A tryptophan on a helix, with tyrosines and acidic side chains around it, marks the binding site on this target, a gamma-glutamylcyclotransferase AIG2-like domain-containing protein from Chitinophagaceae. An 85-residue minibinder lays its strands across the site.

Target sequence: MTNLMQPDIYRLFVYGSLRSGFHNSVYNYISRYFVFDGMGTVQGKLFDMGEYPAAIPCTEEYFIIGELYHIAQVEEFGWVMEQLDDYEGLLVEPGGIPLYRRELVNVLFKNTAVTSWMYWYNRPVTNEPRIESGDYVAYKMRIGK

Starting binder sequence: MIRRYRLFIRDPLHRIVFFLFDSEETLDEVAEIIEAALLKIAPHLDPEATVTVETGESGGKEHKRVIIMDKSGGILIRAAVKQLN

Backbone model:
């Protein structure tokens, strides 16, 4: 079946600094425009880069724990995501490599697959430790942050 | 006439500030006021910094971005403003 037009997706899956557990200025921005739907998982590996996490897609059975949101007012999605893209380092100088990239993913949510936007890390991961639990908030709390 | 605006600012330390405000100025005039303010700040961040004004669009409505950039094109401060009414 050929779909010449993809449906608009107004959901966002967050697993790092954008999660509710950090209570920072960017989470206050998320909570102003988005409505929390619940916890979900995305297949992928999660790494500790020091000041931020790196999520990398994978085919193995590793999962990233995160929060699923939907935009409260669909007409605001473009504006809100433009500012989040800037925050996540997608806007770089010519020839630069974005820190993150935004893609559609399937989120396992209440035993079903739901399509959502997500920020994947867009630079190499080499010797950084993997977060085995897939839960960045729990990980950061365990190491005393 | 009173217009309502949303403002989003990201600073060089990756902190954000966002809020609503009312003004009699048009979107273009608001962008000019922000541009003037950022022109005063820019030399203190980088003596070769430039300030640009860009027009964006979302949901069929224009918005403005005023950006301080270093000479390599890296963004030092980004202020985005959108009219709501």
């Amino acid at each position: 079946m050929t779909n010449l037009m993809q449906p608009d997706i107004y959901r966002l899956f967050v697993y790092g600094s954008l999660r509710s557990g950090f209570h920072n200025s960017v989470y206050n921005y998320i909570s102003r425009y988005f409505v929390f739907d619940g916890m979900g998982t995305v297949q992928g590996k999660l790494f500790d880069m020091g000041e931020y996490p790196a999520a990398i897609p994978c085919t193995e059975e590793y999962f990233i724990i995160g929060e699923l949101y939907h935009i409260a007012q669909v007409e605001e999605f473009g504006w809100v995501m433009e500012q989040l893209d800037d925050y996540e380092g997608l806007l770089v100088e010519p020839g630069g490599i974005p820190l993150y990239r935004r893609e559609l993913v399937n989120v396992l949510f209440k035993n079903t697959a739901v399509t959502s936007w997500m920020y994947w890390y867009n630079r190499p991961v080499t010797n950084e430790p993997r977060i085995e639990s897939g839960d960045y908030v729990a990980y950061k709390m365990r190491i005393g942050k | 006439m009173i217009r309502r605006y949303r403002l989003f600012i990201r600073d060089p330390l990756h902190r954000i500030v966002f809020f609503l405000f009312d003004s009699e100025e048009t979107l273009d005039e608001v962008a000019e006021i922000i541009e003037a303010a950022l022109l005063k700040i820019a030399p203190h961040l980088d003596p070769e910094a430039t300030v640009t004004v860009e027009t964006g669009e979302s949901g069929g409505k224009e918005h403005k971005r005023v950006i301080i950039m270093d000479k390599s094109g890296g963004i030092l401060i980004r202020a985005a403003v959108k009219q709501l009414n």

All structures and binding effects here are model predictions, and experiments might show something different. Each step makes one replacement in the current lead, the best binder so far.

## Step 1: Ile16 to His

Ile16, on the binder's second strand, rests against the target's Ser25, Val26, Tyr29 and Tyr87. The computed result for histidine here is much weaker binding. The variant has no reliable docked position, so its contacts cannot be read. A flat, polar ring probably suits this largely nonpolar patch poorly, and Ile16 stays.

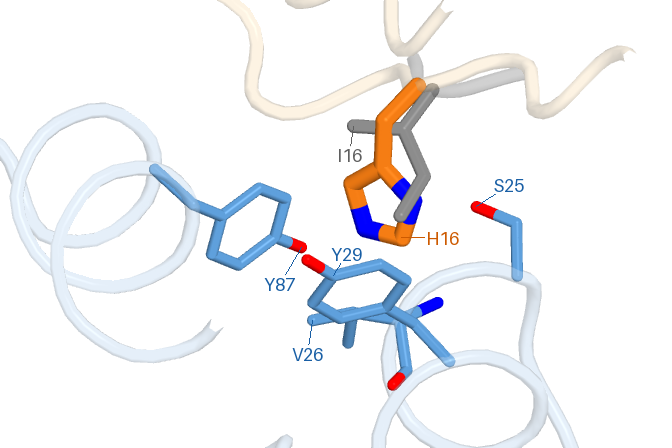
Ile16 to His, overlaid on the lead's pose, with the old side chain gray, the new one orange, and target Ser25, Val26, Tyr29 and Tyr87 blue. Throughout, dashed lines are the polar contacts of just the one model drawn; the description keeps to bonds found in a majority of the models.

## Step 2: Ala80 to Asn

On the binder's fifth strand, the methyl group of Ala80 meets the target's tryptophan, Trp79. In terms of predicted binding, asparagine is a large setback from the current lead. No dependable complex emerges, perhaps because a bigger, polar side chain crowds the indole ring. Alanine is retained.

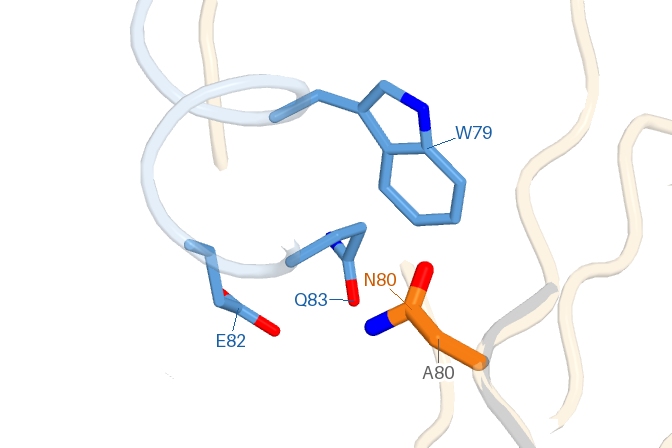
Ala80 to Asn, overlaid on the lead's pose beside target Trp79, Glu82 and Gln83.

## Step 3: Ile16 to Leu

This replacement offers an isomer of isoleucine to the same target patch of Ser25, Val26, Tyr29 and Tyr87. With leucine, the binder is expected to bind far less strongly, and its placement becomes uncertain. Since both histidine and leucine fare badly, the position seems to need isoleucine's shape, branched next to the backbone, as well as its nonpolar character. The lead is unchanged.

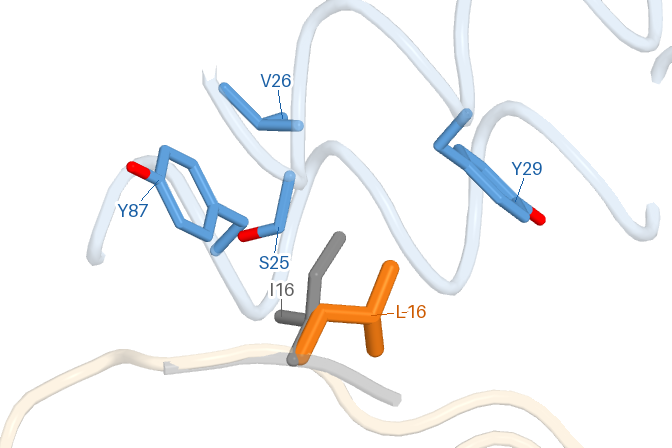
Ile16 to Leu, overlaid on the lead's pose among target Ser25, Val26, Tyr29 and Tyr87.

## Step 4: His14 to Asn

His14, on the binder's second strand, lies against target Tyr87. Incorporating asparagine is predicted to reduce affinity sharply, leaving no trustworthy pose. Asparagine can mimic some of histidine's hydrogen bonds, but may be too short to reach Tyr87. Histidine remains.

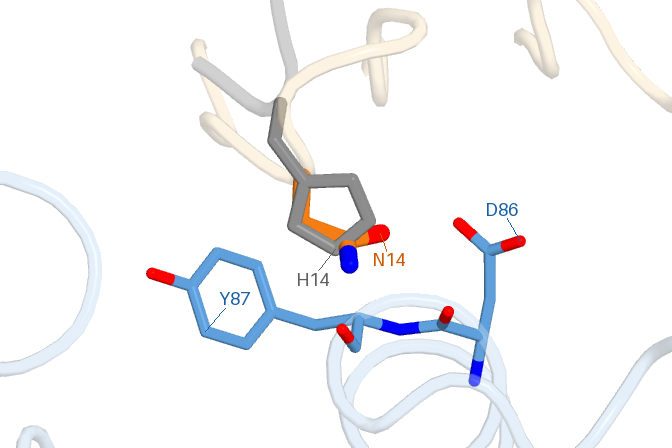
His14 to Asn, overlaid on the lead's pose near target Asp86 and Tyr87.

## Step 5: Ala80 to Leu

Leucine puts a larger hydrocarbon where binder Ala80 touches target Trp79. Here is what that does in the model: it lowers affinity greatly. The variant cannot be placed with confidence and is set aside. A polar and a nonpolar replacement now share the same fate, which suggests that space is the constraint.

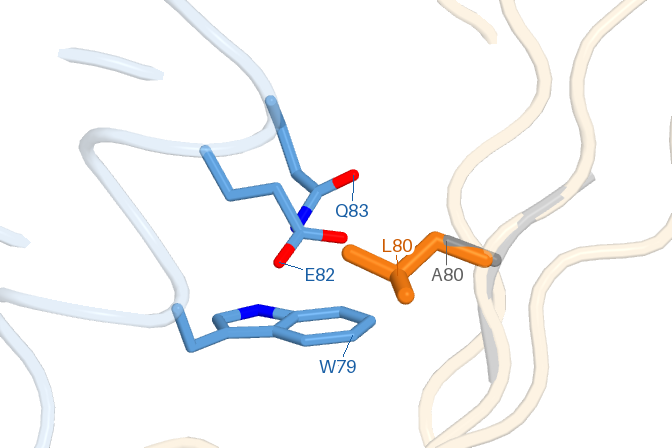
Ala80 to Leu, overlaid on the lead's pose beside target Trp79, Glu82 and Gln83.

## Step 6: Gly74 to Lys

Gly74 sits in a binder loop and only grazes target Glu93. For lysine, the computation gives tighter binding. The new side chain makes no lasting contact with the target, so contacts do not explain the gain, although a positive charge may be attracted to this acidic region from a distance. The Lys74 variant becomes the current lead.

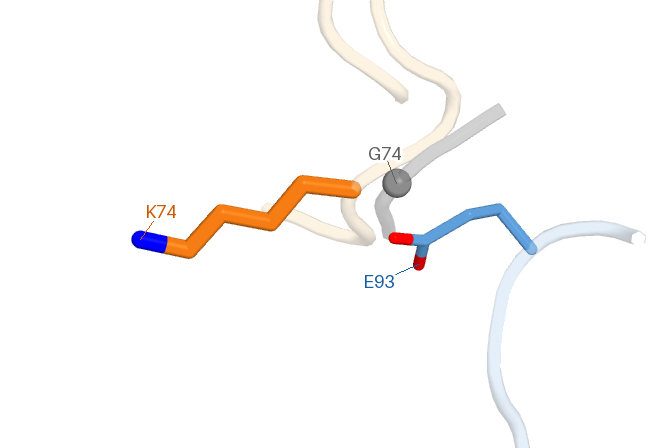
Gly74 to Lys, with target Glu93.

## Step 7: His14 to Asn alongside Lys74

Binder His14, the neighbor of target Tyr87, is again replaced by asparagine, now with Lys74 present. In modelled binding, this falls far behind the current lead. Once more there is no convincing pose, so the loop lysine apparently cannot make up for what histidine supplies. His14 is kept.

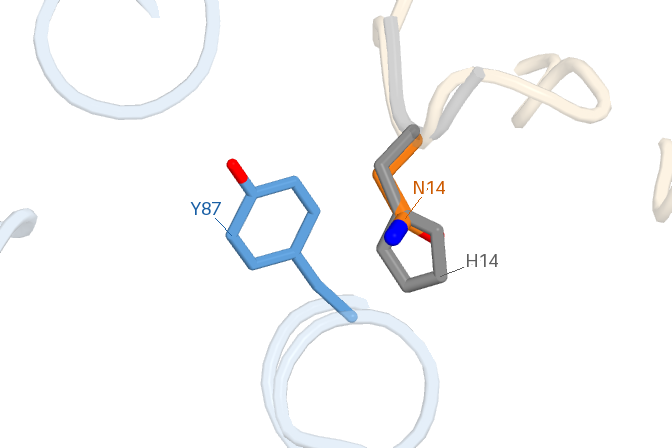
His14 to Asn, overlaid on the lead's pose next to target Tyr87.

## Step 8: Arg15 to Glu

Arg15, on the binder's second strand, has no consistent target partner. If it becomes glutamate, the binder is predicted to bind much less strongly. No reliable complex is available to show why. An acid here might be repelled by the mostly acidic site, or might unsettle the strand carrying His14 and Ile16. The replacement is dropped.

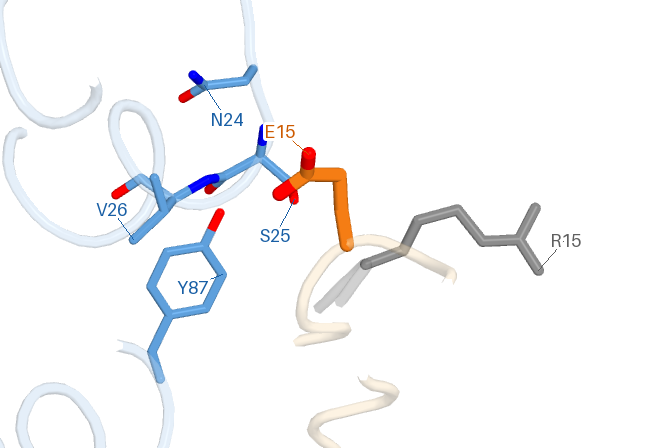
Arg15 to Glu, overlaid on the lead's pose near target Asn24, Ser25, Val26 and Tyr87.

## Step 9: Leu20 to Asp

Farther along that strand, Leu20 also lacks a stable target contact. Incorporating aspartate is expected to boost affinity. Asp20 finds no steady partner either; elsewhere, binder Arg6 settles against target Trp79, and binder Arg78 loses its salt bridge to target Asp86. These shifts give no clear explanation, but attraction to the target's nearby Arg32 is plausible. Asp20 joins Lys74 in the current lead.

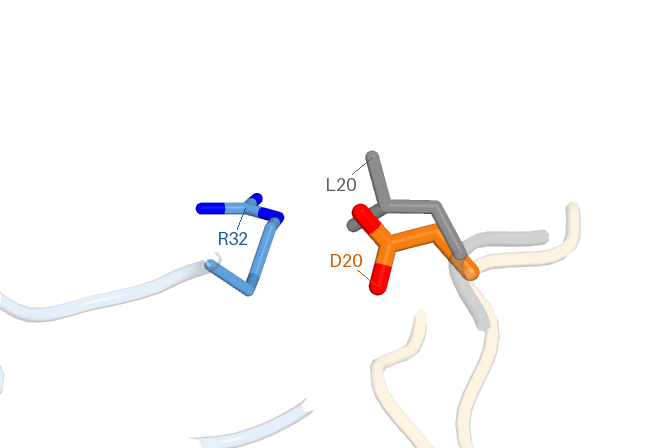
Leu20 to Asp, with target Arg32.

## Step 10: Arg15 to Tyr

In this lead, binder Arg15 just brushes target Ser25. The predicted effect of tyrosine is to keep affinity about the same. Its ring touches Ser25 just as lightly, and Arg15 stays. Positive charge appears dispensable here, so the glutamate result more likely reflects adding an acid than losing arginine.

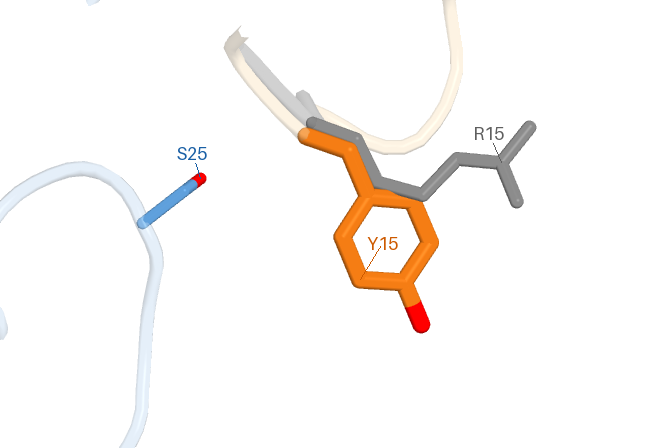
Arg15 to Tyr, with target Ser25.

## Step 11: Arg6 to Glu

Arg6, on the binder's first strand, packs against target Tyr33 and Trp79, hydrogen-bonds to Tyr33 and forms a salt bridge with Glu76. It also lies close to the like charge of target Arg32. Computed for glutamate in its place: tighter binding.

Glu6 packs against and hydrogen-bonds to target Tyr29, Tyr33 and Trp79, and forms a salt bridge with Arg32. Binder Asp20 now pairs with Arg32 too, and binder Lys74 leans on target Glu93. In exchange, binder Arg10 and His14 stop packing against target Tyr87, and binder Ile16 loses a backbone hydrogen bond to target Ser25.

The likely reason for the gain is that the carboxylate turns repulsion into attraction while accepting hydrogen bonds from the tyrosine hydroxyls and the indole NH. Glu6 is carried forward with Asp20 and Lys74.

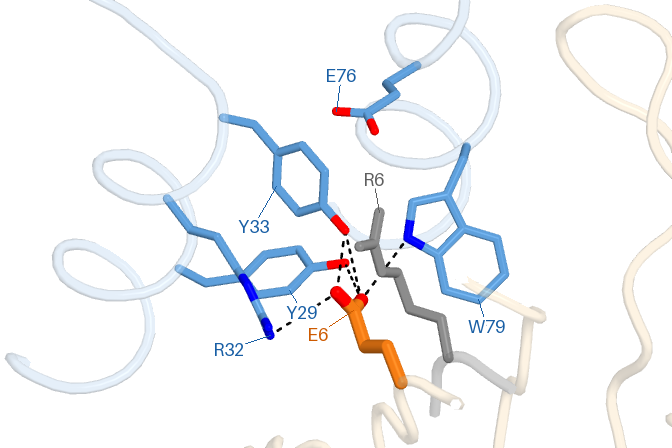
Arg6 to Glu, with target Tyr29, Arg32, Tyr33, Glu76 and Trp79.

## Step 12: Gly59 to Asn

Gly59, in a binder loop, hardly reaches target Glu75. For predicted binding, asparagine is neither a clear gain nor a clear loss. Asn59 rests against Glu75 and binder His63 against target Glu82, while binder Ser58 loses its packing with target Gly78. These changes may cancel out, and the lead keeps glycine.

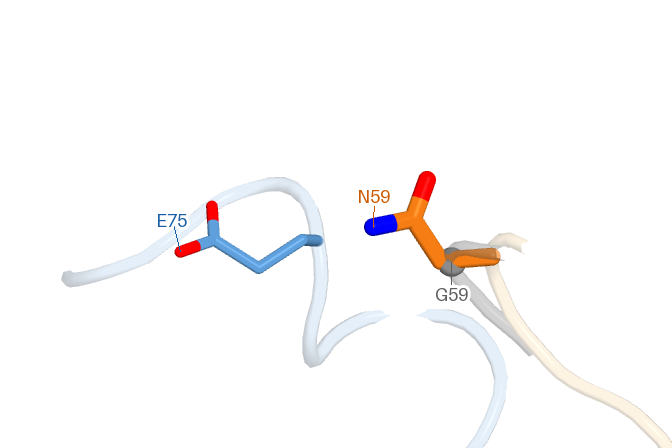
Gly59 to Asn, with target Glu75.

## Step 13: Ser72 to Lys

Binder loop residue Ser72 skims the target's Glu93 and Pro94. Given lysine here, the binder is expected to bind about as strongly. Lys72 makes the same glancing contacts without forming a salt bridge, so a nearby opposite charge seems no guarantee of a gain. Serine stays.

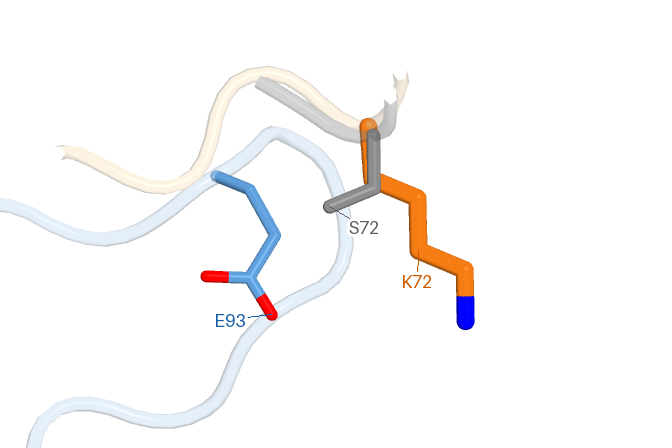
Ser72 to Lys, with target Glu93.

## Step 14: Phe8 to Gly

Phe8, on the binder's first strand, sets its ring against target Tyr29 and Gln83. Incorporating glycine is predicted to reduce affinity. Gly8 holds no steady contact, and the loss spreads: binder Ile16 parts from target Ser25 and Val26, and binder Phe18 from target Asn28. A new backbone hydrogen bond between binder Gly59 and target Glu75 evidently does not compensate. The ring probably supports its neighbors' packing as well as its own, and it is retained.

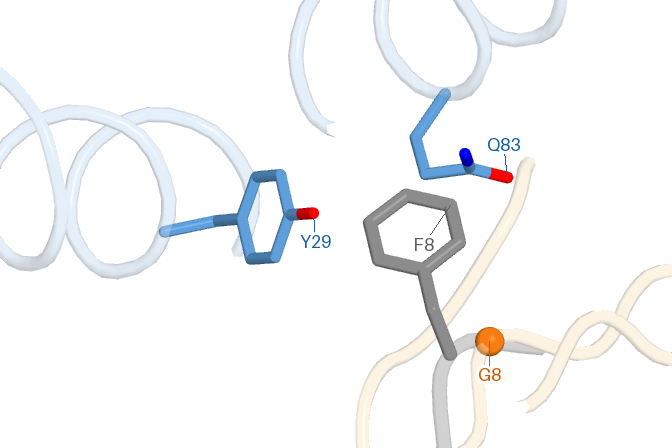
Phe8 to Gly, with target Tyr29 and Gln83.

## Step 15: His14 to Arg

In the current lead, His14 hydrogen-bonds to the backbone of target Tyr87. Here is what arginine does: it leaves modelled affinity essentially unchanged. Arg14 makes the same bond, supporting the idea that this position needs a donor with more reach than asparagine. The lead keeps histidine.

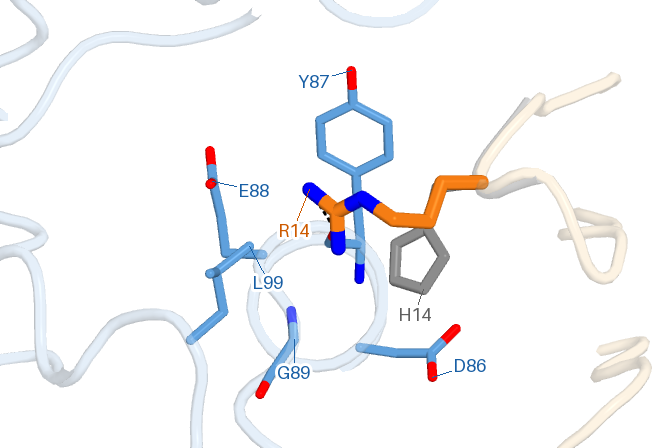
His14 to Arg, with target Asp86, Tyr87, Glu88, Gly89 and Leu99.

## Step 16: Val81 to His

Val81, on the binder's fifth strand, has only marginal contact with target Trp79. Computed binding with histidine is practically unaltered. His81 is equally peripheral, probably because adjacent side chains on a strand point opposite ways and Ala80 is the one facing the tryptophan. Valine remains.

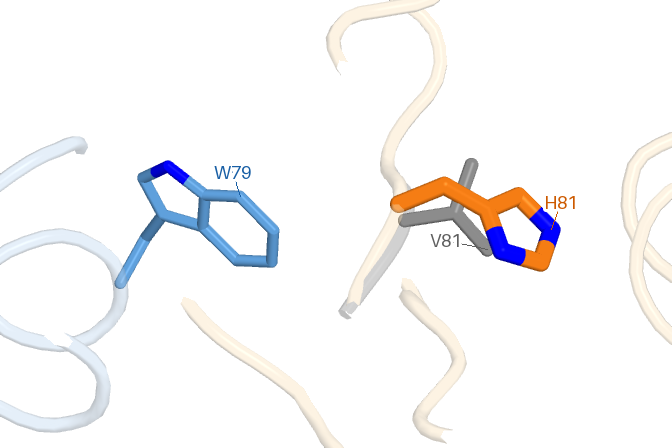
Val81 to His, with target Trp79.

## The best design and what the target favors

The best variant combines Gly74 to Lys, Leu20 to Asp and Arg6 to Glu. It ranks far above the start in predicted binding, and its interface is modelled with confidence.

Final binder sequence: MIRRYELFIRDPLHRIVFFDFDSEETLDEVAEIIEAALLKIAPHLDPEATVTVETGESGGKEHKRVIIMDKSGKILIRAAVKQLN

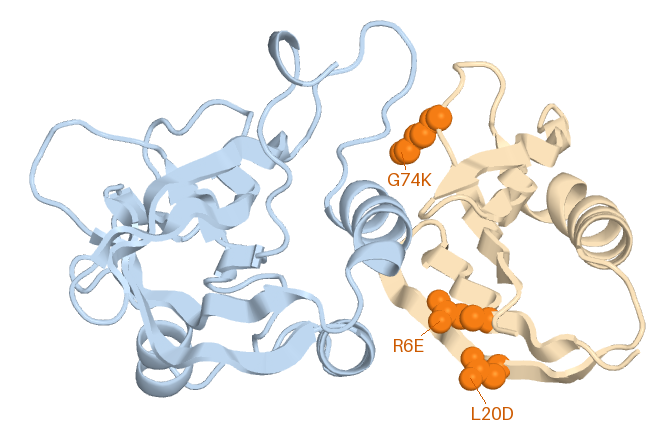
The final complex, with the target pale blue, the binder pale orange, and the changed side chains Glu6, Asp20 and Lys74 as orange spheres.

The predictions favor a closely fitted nonpolar center: binder Ala80 against target Trp79, Phe8 against target Tyr29 and Gln83, and Ile16 against target Ser25, Val26 and Tyr87. Binder position 14 suits histidine or arginine, either of which reaches the backbone of Tyr87.

Around that center, they favor locally matched charges. Acids at binder positions 6 and 20 face target Arg32, with Glu6 also bonding to the surrounding aromatic residues, while Lys74 lies by target Glu93. The binder's Arg10, Arg65, Arg78 and Lys82 form salt bridges along the target's acidic stretch of Glu76, Glu82 and Asp86, and binder Phe18 covers target Asn28 and Tyr29, though no replacement tests these positions.

The replacements tried at binder positions 59, 72 and 81 make little computed difference. The predictions argue against enlarging Ala80, reshaping Ile16, removing the ring of Phe8, shortening His14 to asparagine or placing glutamate at position 15.